# Mutating an antibody Fv against a Sphingomonadales VRR-NUC domain-containing protein

The target was a VRR-NUC domain-containing protein from Sphingomonadales: MAAPWFMQEARKRTAGKRRSGSGKRADGMAERPVQRGAIRLLAMHGVEAVHVPNGTHLAGDKLARIKQMAALRKDGLRPGFPDLILFNRKVQLQVGFLEVKREIGNDLSEDQEDWRDDLIAWGFPWAMIRLPEEAVAAIREWGWIR

The starting Fv, with its heavy (HC) and light (LC) chains each numbered sequentially: VH: EVQLVQSGAEVKKPGASVKVSCKASGYDFTKNIMYWVRQAPGQGLEWIGEISPELGIANFNEKFKSRATLTVDTSTSTAYLELSSLRSEDTAVYYCARGRRHHYWGQGTLVTVSS VL: DIQMTQSPSSLSASVGDRVTITCKASQNIFGEIAWFQQKPGKAPKGLIRSASTLLSGVPSRFSGSGSGTDFTLTISSLQPEDFATYYCQQRGKLPRTFGQGTKVEIK

Here is the predicted structure of the unmutated complex.
Amino acid sequence: MAAPWFMQEARKRTAGKRRSGSGKRADGMAERPVQRGAIRLLAMHGVEAVHVPNGTHLAGDKLARIKQMAALRKDGLRPGFPDLILFNRKVQLQVGFLEVKREIGNDLSEDQEDWRDDLIAWGFPWAMIRLPEEAVAAIREWGWIR
Amino acid sequence: EVQLVQSGAEVKKPGASVKVSCKASGYDFTKNIMYWVRQAPGQGLEWIGEISPELGIANFNEKFKSRATLTVDTSTSTAYLELSSLRSEDTAVYYCARGRRHHYWGQGTLVTVSS
Amino acid sequence: DIQMTQSPSSLSASVGDRVTITCKASQNIFGEIAWFQQKPGKAPKGLIRSASTLLSGVPSRFSGSGSGTDFTLTISSLQPEDFATYYCQQRGKLPRTFGQGTKVEIK
């Protein structure tokens, strides 16, 4: 089945940044196009994807940043939370989580692994995606769609 | 530093139960999932289940779900595996392992089930 | 359950050889594979997490790769201390299943 046009468009932009496919500058699809593409594809299947902005920048010197982080943790911050919360709009109480990575890039951080392990142990479905179509594969494996 | 120290070897008859302990030290026991894994003689590793100590939530390999119980005592940082209705094929070394970051395993507890 | 199929089940290799062990998952595991080394009479030791991340204290001759369902552990230059059985484990879904193991014999 052919990919939707916005998937093809995102891949064109990413492909324009590659040099030789296997060179040290071959970085594949960037994270933002992966995330945006995933949100669009999930919406076509009745799944609402909510972005959790995890990238907090702290200002000031080292001591100021330590104090700010301590305050954020008191506010309920726990580093490494997944990028997207998924709600199946067609089925009550179906919630899942997606970690989004660029196509070619780093694996999970230790904080992200901790969140994965906890969410899975608590009974929530979790997946990591590096391409938008993998979001649909994830919800299919979760049994949210055929 | 991080240690997982298991109880000693056990010999049991078929139909009995066994309870293996795993005492953790050197890390925050309540915040780290504990795995239980076994290895029959000459065989590979088999995941039995895991427990989230803070919440007491356990998940099992379906093969063991009806016979296995995972518990913790957070005051002593000790995890327990209880396996009931033992059979000869349950003869194995039983390991606890910290589920996060894969670094730390207990020394193993040999459970022998024989008539 | 996700079945993890390792190949080969055993191999013999000489010191200095490049050794490759593969692990195939029956379903997508999202790169959540770990590799372990076990020597006779000892508990397993972790080598790699999340497909390619080398654990602290593991020699750099070990590396992991793969995505989706196909994963590889490579020992770039086999050493005498690398005689062991190697296991993969998937951690992306419950139950967290192991492969059957690959015995590496130094010859």

All structures and binding outcomes described here were computed, and none was measured.

## Variant 1: LC R49->H

LC R49, a framework residue, formed a salt bridge with target E113, lay against target E110 and hydrogen-bonded to the backbone of target L108. The histidine variant was predicted to be a far weaker binder than the start and was dropped.

It could not be placed reliably on the target. Histidine is shorter than arginine and mostly neutral, so it probably lacked the reach and charge that these glutamates favored.

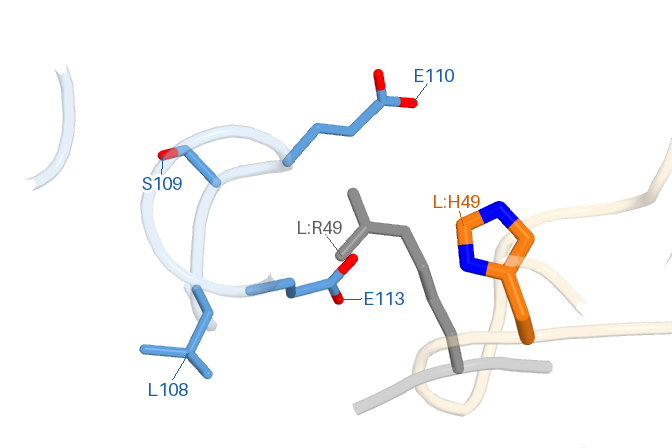
LC R49->H near target L108, E110 and E113, with the old side chain gray, the new one orange and target residues blue. Only one of the repeated predictions is pictured each time, with dashes for its possible hydrogen bonds; the text follows the consensus of the predictions, so the two can differ.

## Variant 2: HC L55->H, N59->R and R101->Y

HC L55 touched target W122, HC N59 hydrogen-bonded to the backbone of target A121, and HC R101 formed salt bridges with target E110 and D114. In the prediction, the mutations appeared to impair binding severely, and none was kept.

No dependable complex emerged. Removing a positive charge beside two acids may have contributed, but the three changes could not be separated.

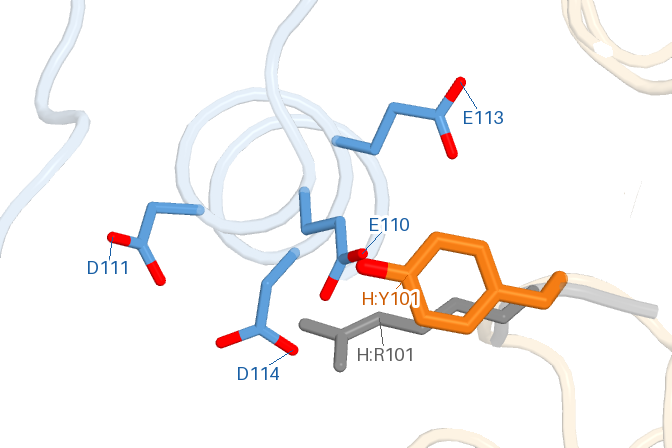
HC R101->Y near target E110, E113 and D114.

## Variant 3: HC E54->R

HC E54, in CDR-H2, had no lasting contact with the target. The variant's predicted affinity increased greatly, making it the best design so far.

HC R54 formed a salt bridge with target D118, despite lying near target R78. The Fv shifted: HC L55 met target D118 and HC R101 paired with target E113, while HC N59 lost its hydrogen bond. Reversing the charge likely turned repulsion from the target's acidic helix into attraction.

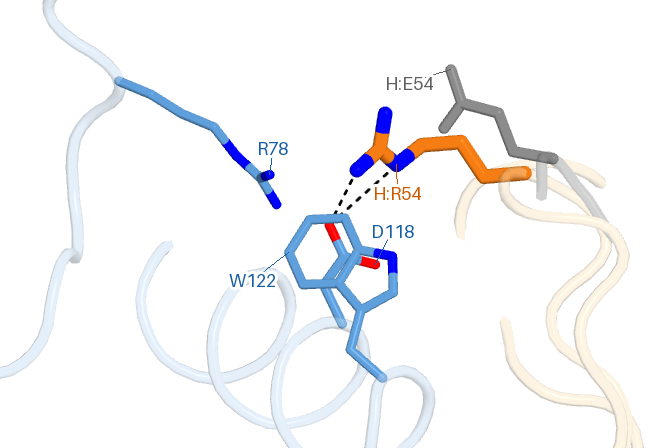
HC E54->R near target R78, D118 and W122, with the old binder laid onto the new pose.

## Variant 4: HC I57->V, R100->N and R101->Q

HC I57 rested on target A121, while in CDR-H3, HC R100 and R101 formed salt bridges with target D114 and E113, respectively. As modelled, the variant probably bound worse than the best design so far, and it was set aside.

HC V57 kept its contact, HC N100 only grazed target E113, and HC Q101 made hydrogen bonds to target L108 and E113. New polar contacts apparently did not repay the lost charge pairs.

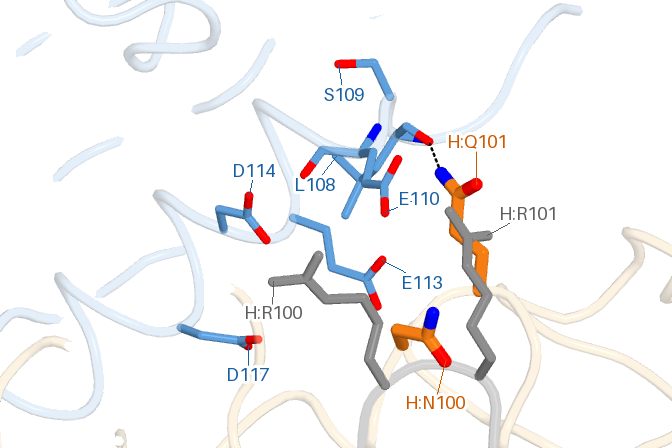
HC R101->Q and R100->N near target L108, E110, E113 and D114.

## Variant 5: HC N32->K, HC R100->N and LC E32->Q

HC N32, in CDR-H1, had no stable partner. HC R100 paired with target D114, and LC E32, in CDR-L1, with target R116. This variant was predicted to be a stronger binder and became the best design so far.

HC K32 formed salt bridges with target E110 and D114, and HC N100 hydrogen-bonded to the latter. LC Q32 held target R116 by a hydrogen bond and touched target W126. HC R100->N had also been in variant 4, but here the lysine plausibly took over its charge pairing, and the binder shed an acid too.

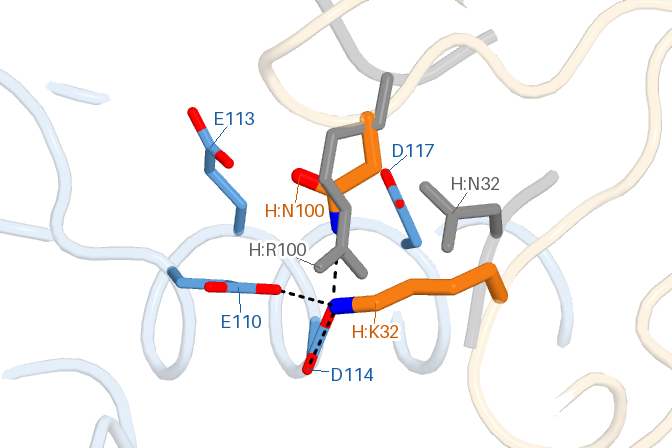
HC R100->N and N32->K near target E110, E113, D114 and D117.

## Variant 6: HC H102->D, LC G92->I and LC K93->R

HC H102 made no persistent contact. In CDR-L3, LC G92 skimmed target I120 and W126, and LC K93 just reached target E141. Together the mutations appeared to improve predicted binding, and all three were carried forward.

LC I92 settled against target W126, LC R93 hydrogen-bonded to the backbone of target E141, and HC D102 found no partner. The gain probably came from CDR-L3, where isoleucine offered the tryptophan a nonpolar surface, although no mutation was tested alone.

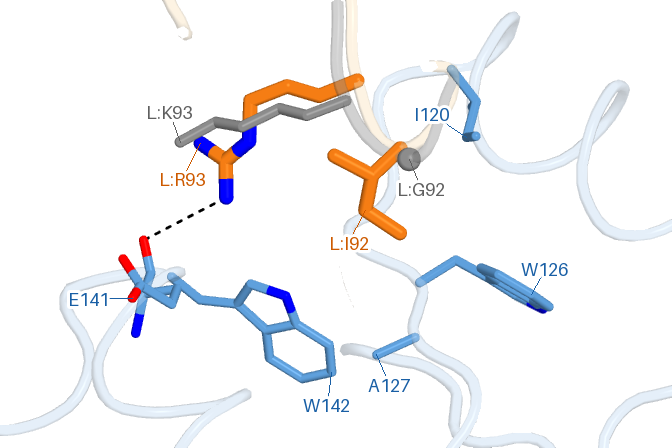
LC G92->I and K93->R near target I120, W126 and E141.

## Variant 7: HC L55->D

HC L55, in CDR-H2, lay against target D118 and W122. Computed affinity decreased sharply relative to the best design so far, so leucine stayed.

HC D55 hardly reached target W122, and HC I57 lost contact with that ring. Aspartate likely cost twice, removing nonpolar cover from the tryptophan and putting a negative charge near target D118.

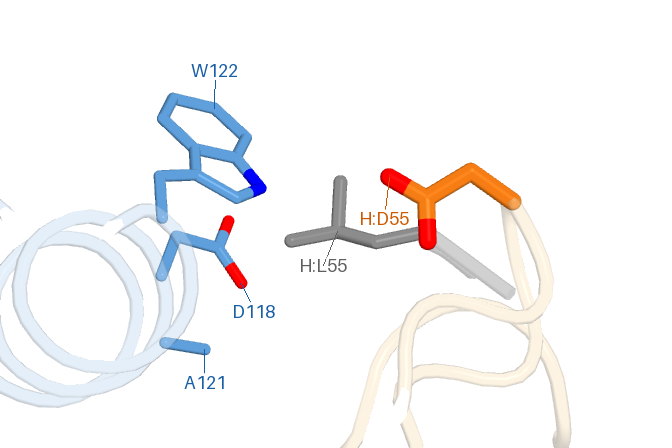
HC L55->D near target D118, A121 and W122.

## Variant 8: HC K32->R, HC N59->M and LC T53->K

HC K32 paired with target E110 and D114, HC N59 had regained its bond to the backbone of target A121, and LC T53 hydrogen-bonded to target D107. By prediction, the variant probably bound much worse, and it was discarded.

Its placement was uncertain, so contacts could not explain the loss. Extra positive charge was evidently no guarantee of improvement on this acidic surface.

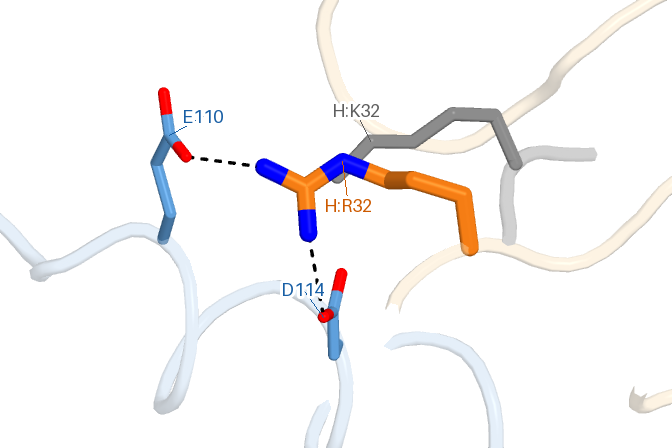
HC K32->R near target E110 and D114.

## Variant 9: HC N59->D

HC N59, the CDR-H2 partner of the target A121 backbone, was now changed alone. The result was predicted to be a far weaker binder than the best design so far and was rejected.

HC D59 held no regular contact, and HC L55 left target D118. Unlike asparagine, charged aspartate cannot donate a side-chain hydrogen bond to a backbone carbonyl. Since variant 3 had improved without this bond, the added negative charge probably mattered as well.

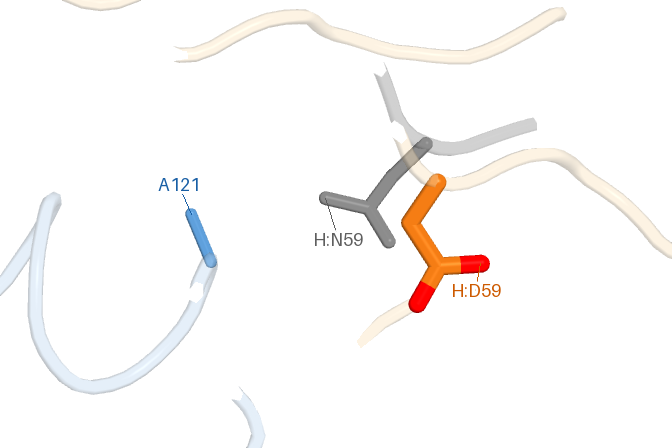
HC N59->D near target A121.

## Variant 10: HC K32->N, LC Q32->E and LC I92->G

These mutations restored three starting residues. HC K32 had paired with target E110 and D114, LC Q32 had bonded to target R116, and both LC residues had touched target W126. The reversions appeared to impair modelled binding greatly and were not kept.

HC N32 lost the salt bridges, and LC G92 lost the tryptophan contact. LC E32 regained a salt bridge with target R116 but sat near target E113, where repulsion may have offset it. This supported the three earlier mutations as a group.

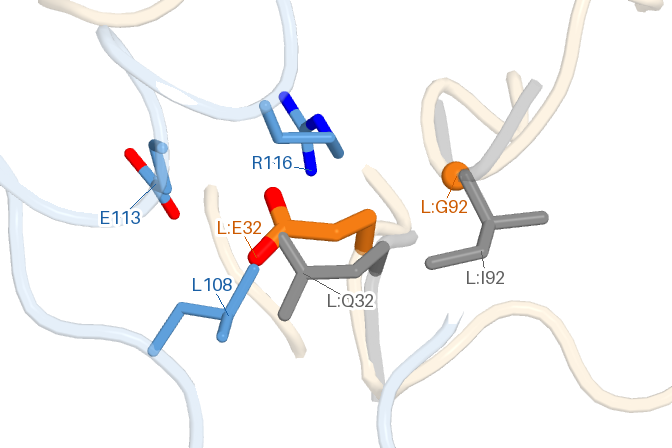
LC Q32->E and I92->G near target L108, E113 and R116, with the old binder laid onto the new pose.

## Variant 11: HC L55->V, HC R101->L and LC F30->Y

HC L55 touched target D118 and W122, and HC R101 engaged target L108, E110 and E113. LC F30, in CDR-L1, covered target A127, A137, A138 and E141. Predicted affinity fell steeply, leaving the best design so far unchanged.

HC V55 retained only target W122, and HC L101 only target E110. LC Y30 gained a hydrogen bond to target E141 but left target A137. Losing the arginine's salt bridge and backbone bond was one plausible cause.

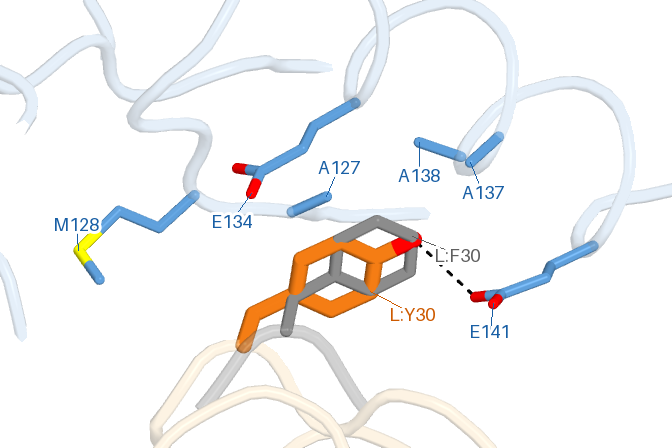
LC F30->Y near target A127, A137, A138 and E141.

## Variant 12: HC I57->K, LC F30->Y and LC L94->V

HC I57 leaned on target W122, LC F30 on the target's alanine-rich patch, and LC L94 on target I120. The computed result was that the variant probably bound far worse, and it was dropped.

HC K57 merely brushed target A121, LC V94 scarcely reached target I120, and LC Y30 kept only target A127 and A138. Thinner nonpolar contact at all three sites likely added up.

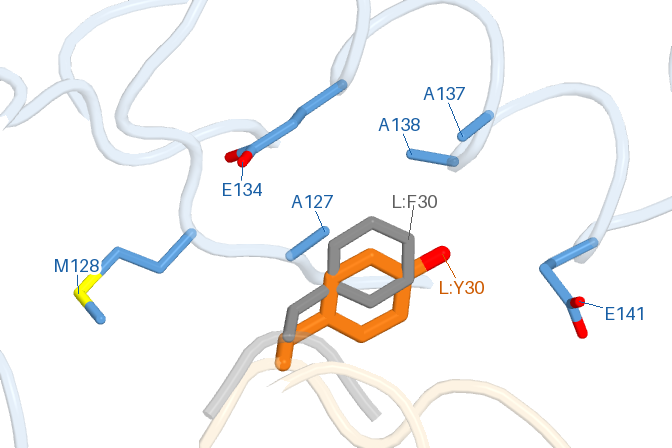
LC F30->Y beside target A127, M128, A137 and A138.

## Variant 13: LC L94->W

LC L94, in CDR-L3, sat against target I120. With tryptophan there, the Fv was predicted to be a much weaker binder, so leucine was retained.

No trustworthy bound structure was obtained. The indole ring may have been too bulky for the space beside the target helix.

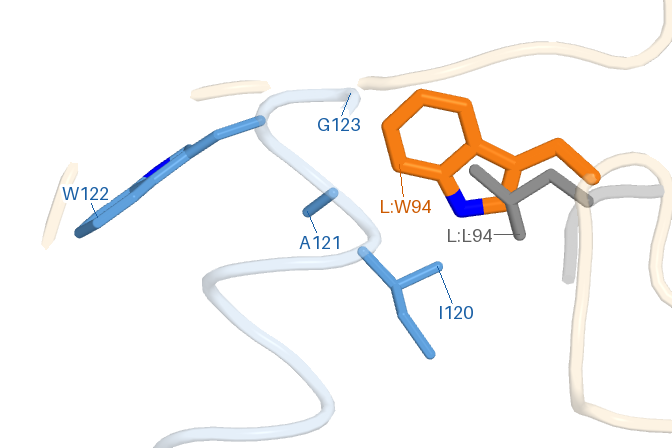
LC L94->W near target I120, A121 and W122.

## Variant 14: LC L55->S

LC L55, in CDR-L2, had no sustained contact with the target. The mutation appeared to have essentially no effect on predicted binding and was not adopted.

Serine made no contact either, which suggested that this position lay outside the interface.

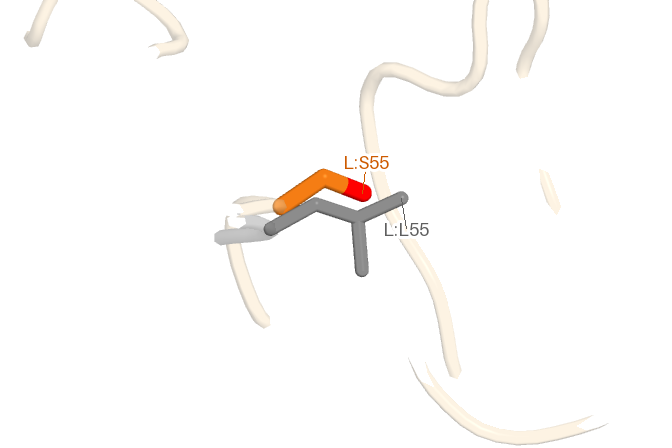
LC L55->S, with no target residue close enough to be drawn.

## Variant 15: HC N59->S, HC N100->H and LC R93->L

HC N59 and LC R93 hydrogen-bonded to the backbones of target A121 and E141, respectively, and HC N100 to target D114 and D117. The variant's modelled affinity decreased greatly, and it was set aside.

Its binding geometry remained unresolved. Disrupted hydrogen bonding was a reasonable guess, with no single mutation identifiable as the cause.

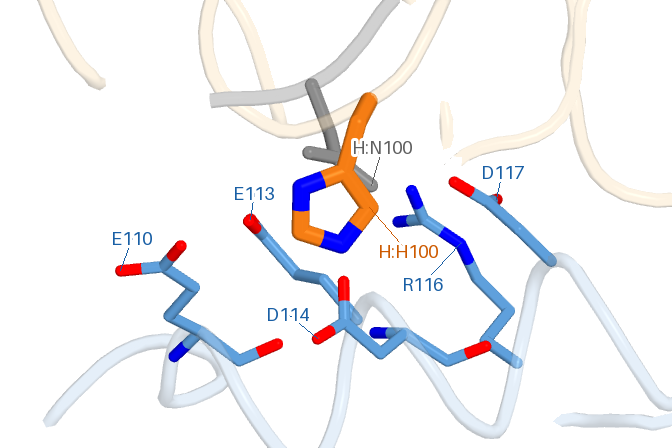
HC N100->H near target E113, D114 and D117.

## Variant 16: HC I57->M, HC N59->M and LC S50->F

HC I57 touched target W122, HC N59 bonded to target A121, and LC S50, in CDR-L2, hydrogen-bonded to target D107. According to the prediction, this variant probably bound far worse than the best design so far, which stood.

No convincing complex was found. Methionine and phenylalanine may have put nonpolar bulk where the target offered hydrogen-bond partners.

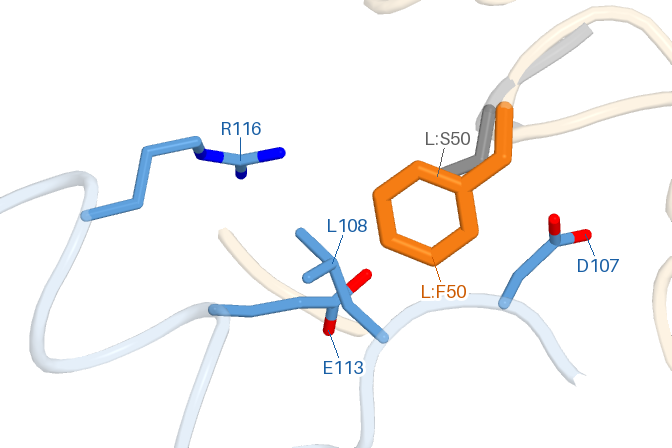
LC S50->F near target D107, L108 and E113.

## Variant 17: LC N28->R, R91->F and L94->F

LC N28 touched target E141 and bonded to it through its own backbone, LC R91 lay near the like-charged target R116, and LC L94 contacted target I120. The variant was predicted to be a far weaker binder and was discarded.

It had no well-defined position on the target. Two new aromatic rings may have crowded CDR-L3, outweighing any relief of repulsion.

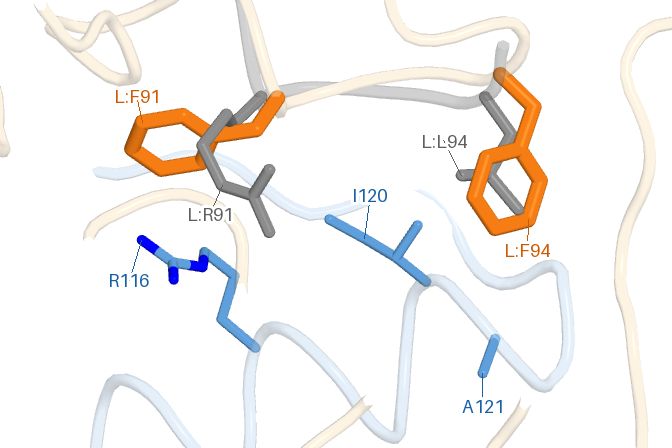
LC R91->F and L94->F near target R116, I120 and A121, with the variant laid onto the earlier design's pose.

## The final design

Variant 6 was the overall best, with a confidently modelled interface and far better predicted binding than the start. It carried HC N32->K, E54->R, R100->N and H102->D, with LC E32->Q, G92->I and K93->R.

Final sequence: VH: EVQLVQSGAEVKKPGASVKVSCKASGYDFTKKIMYWVRQAPGQGLEWIGEISPRLGIANFNEKFKSRATLTVDTSTSTAYLELSSLRSEDTAVYYCARGNRDHYWGQGTLVTVSS VL: DIQMTQSPSSLSASVGDRVTITCKASQNIFGQIAWFQQKPGKAPKGLIRSASTLLSGVPSRFSGSGSGTDFTLTISSLQPEDFATYYCQQRIRLPRTFGQGTKVEIK

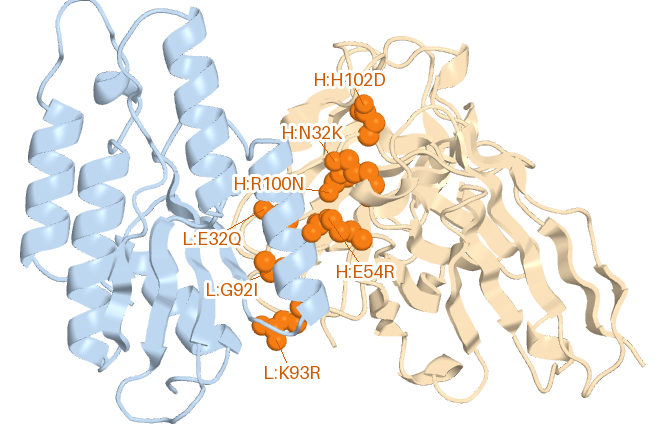
The whole final complex, with the target pale blue, the binder pale orange and side chains that differ from the start as orange spheres.

## What the target wanted from a binder

The predictions favored long, positive side chains facing the target's acidic helix: HC R54 at target D118, HC K32 at target E110 and D114, and HC R101 and LC R49 at target E113. Single mutations supported HC R54 and LC R49 directly.

They also favored well-fitted nonpolar residues: HC L55 and I57 on target W122, LC L94 on target I120, LC I92 on target W126, and LC F30 on the target's alanine-rich patch. Hydrogen bonds completed the interface, through amides at HC 59, HC 100 and LC 32, small hydroxyl residues at LC 50 and 53, and arginine at LC 93.

The predictions disfavored acids at HC 54, 55 and 59, histidine at LC 49 and tryptophan at LC 94. Replacing HC R101, enlarging LC F30 or shrinking LC L94 also looked best avoided, although those changes were only seen alongside others.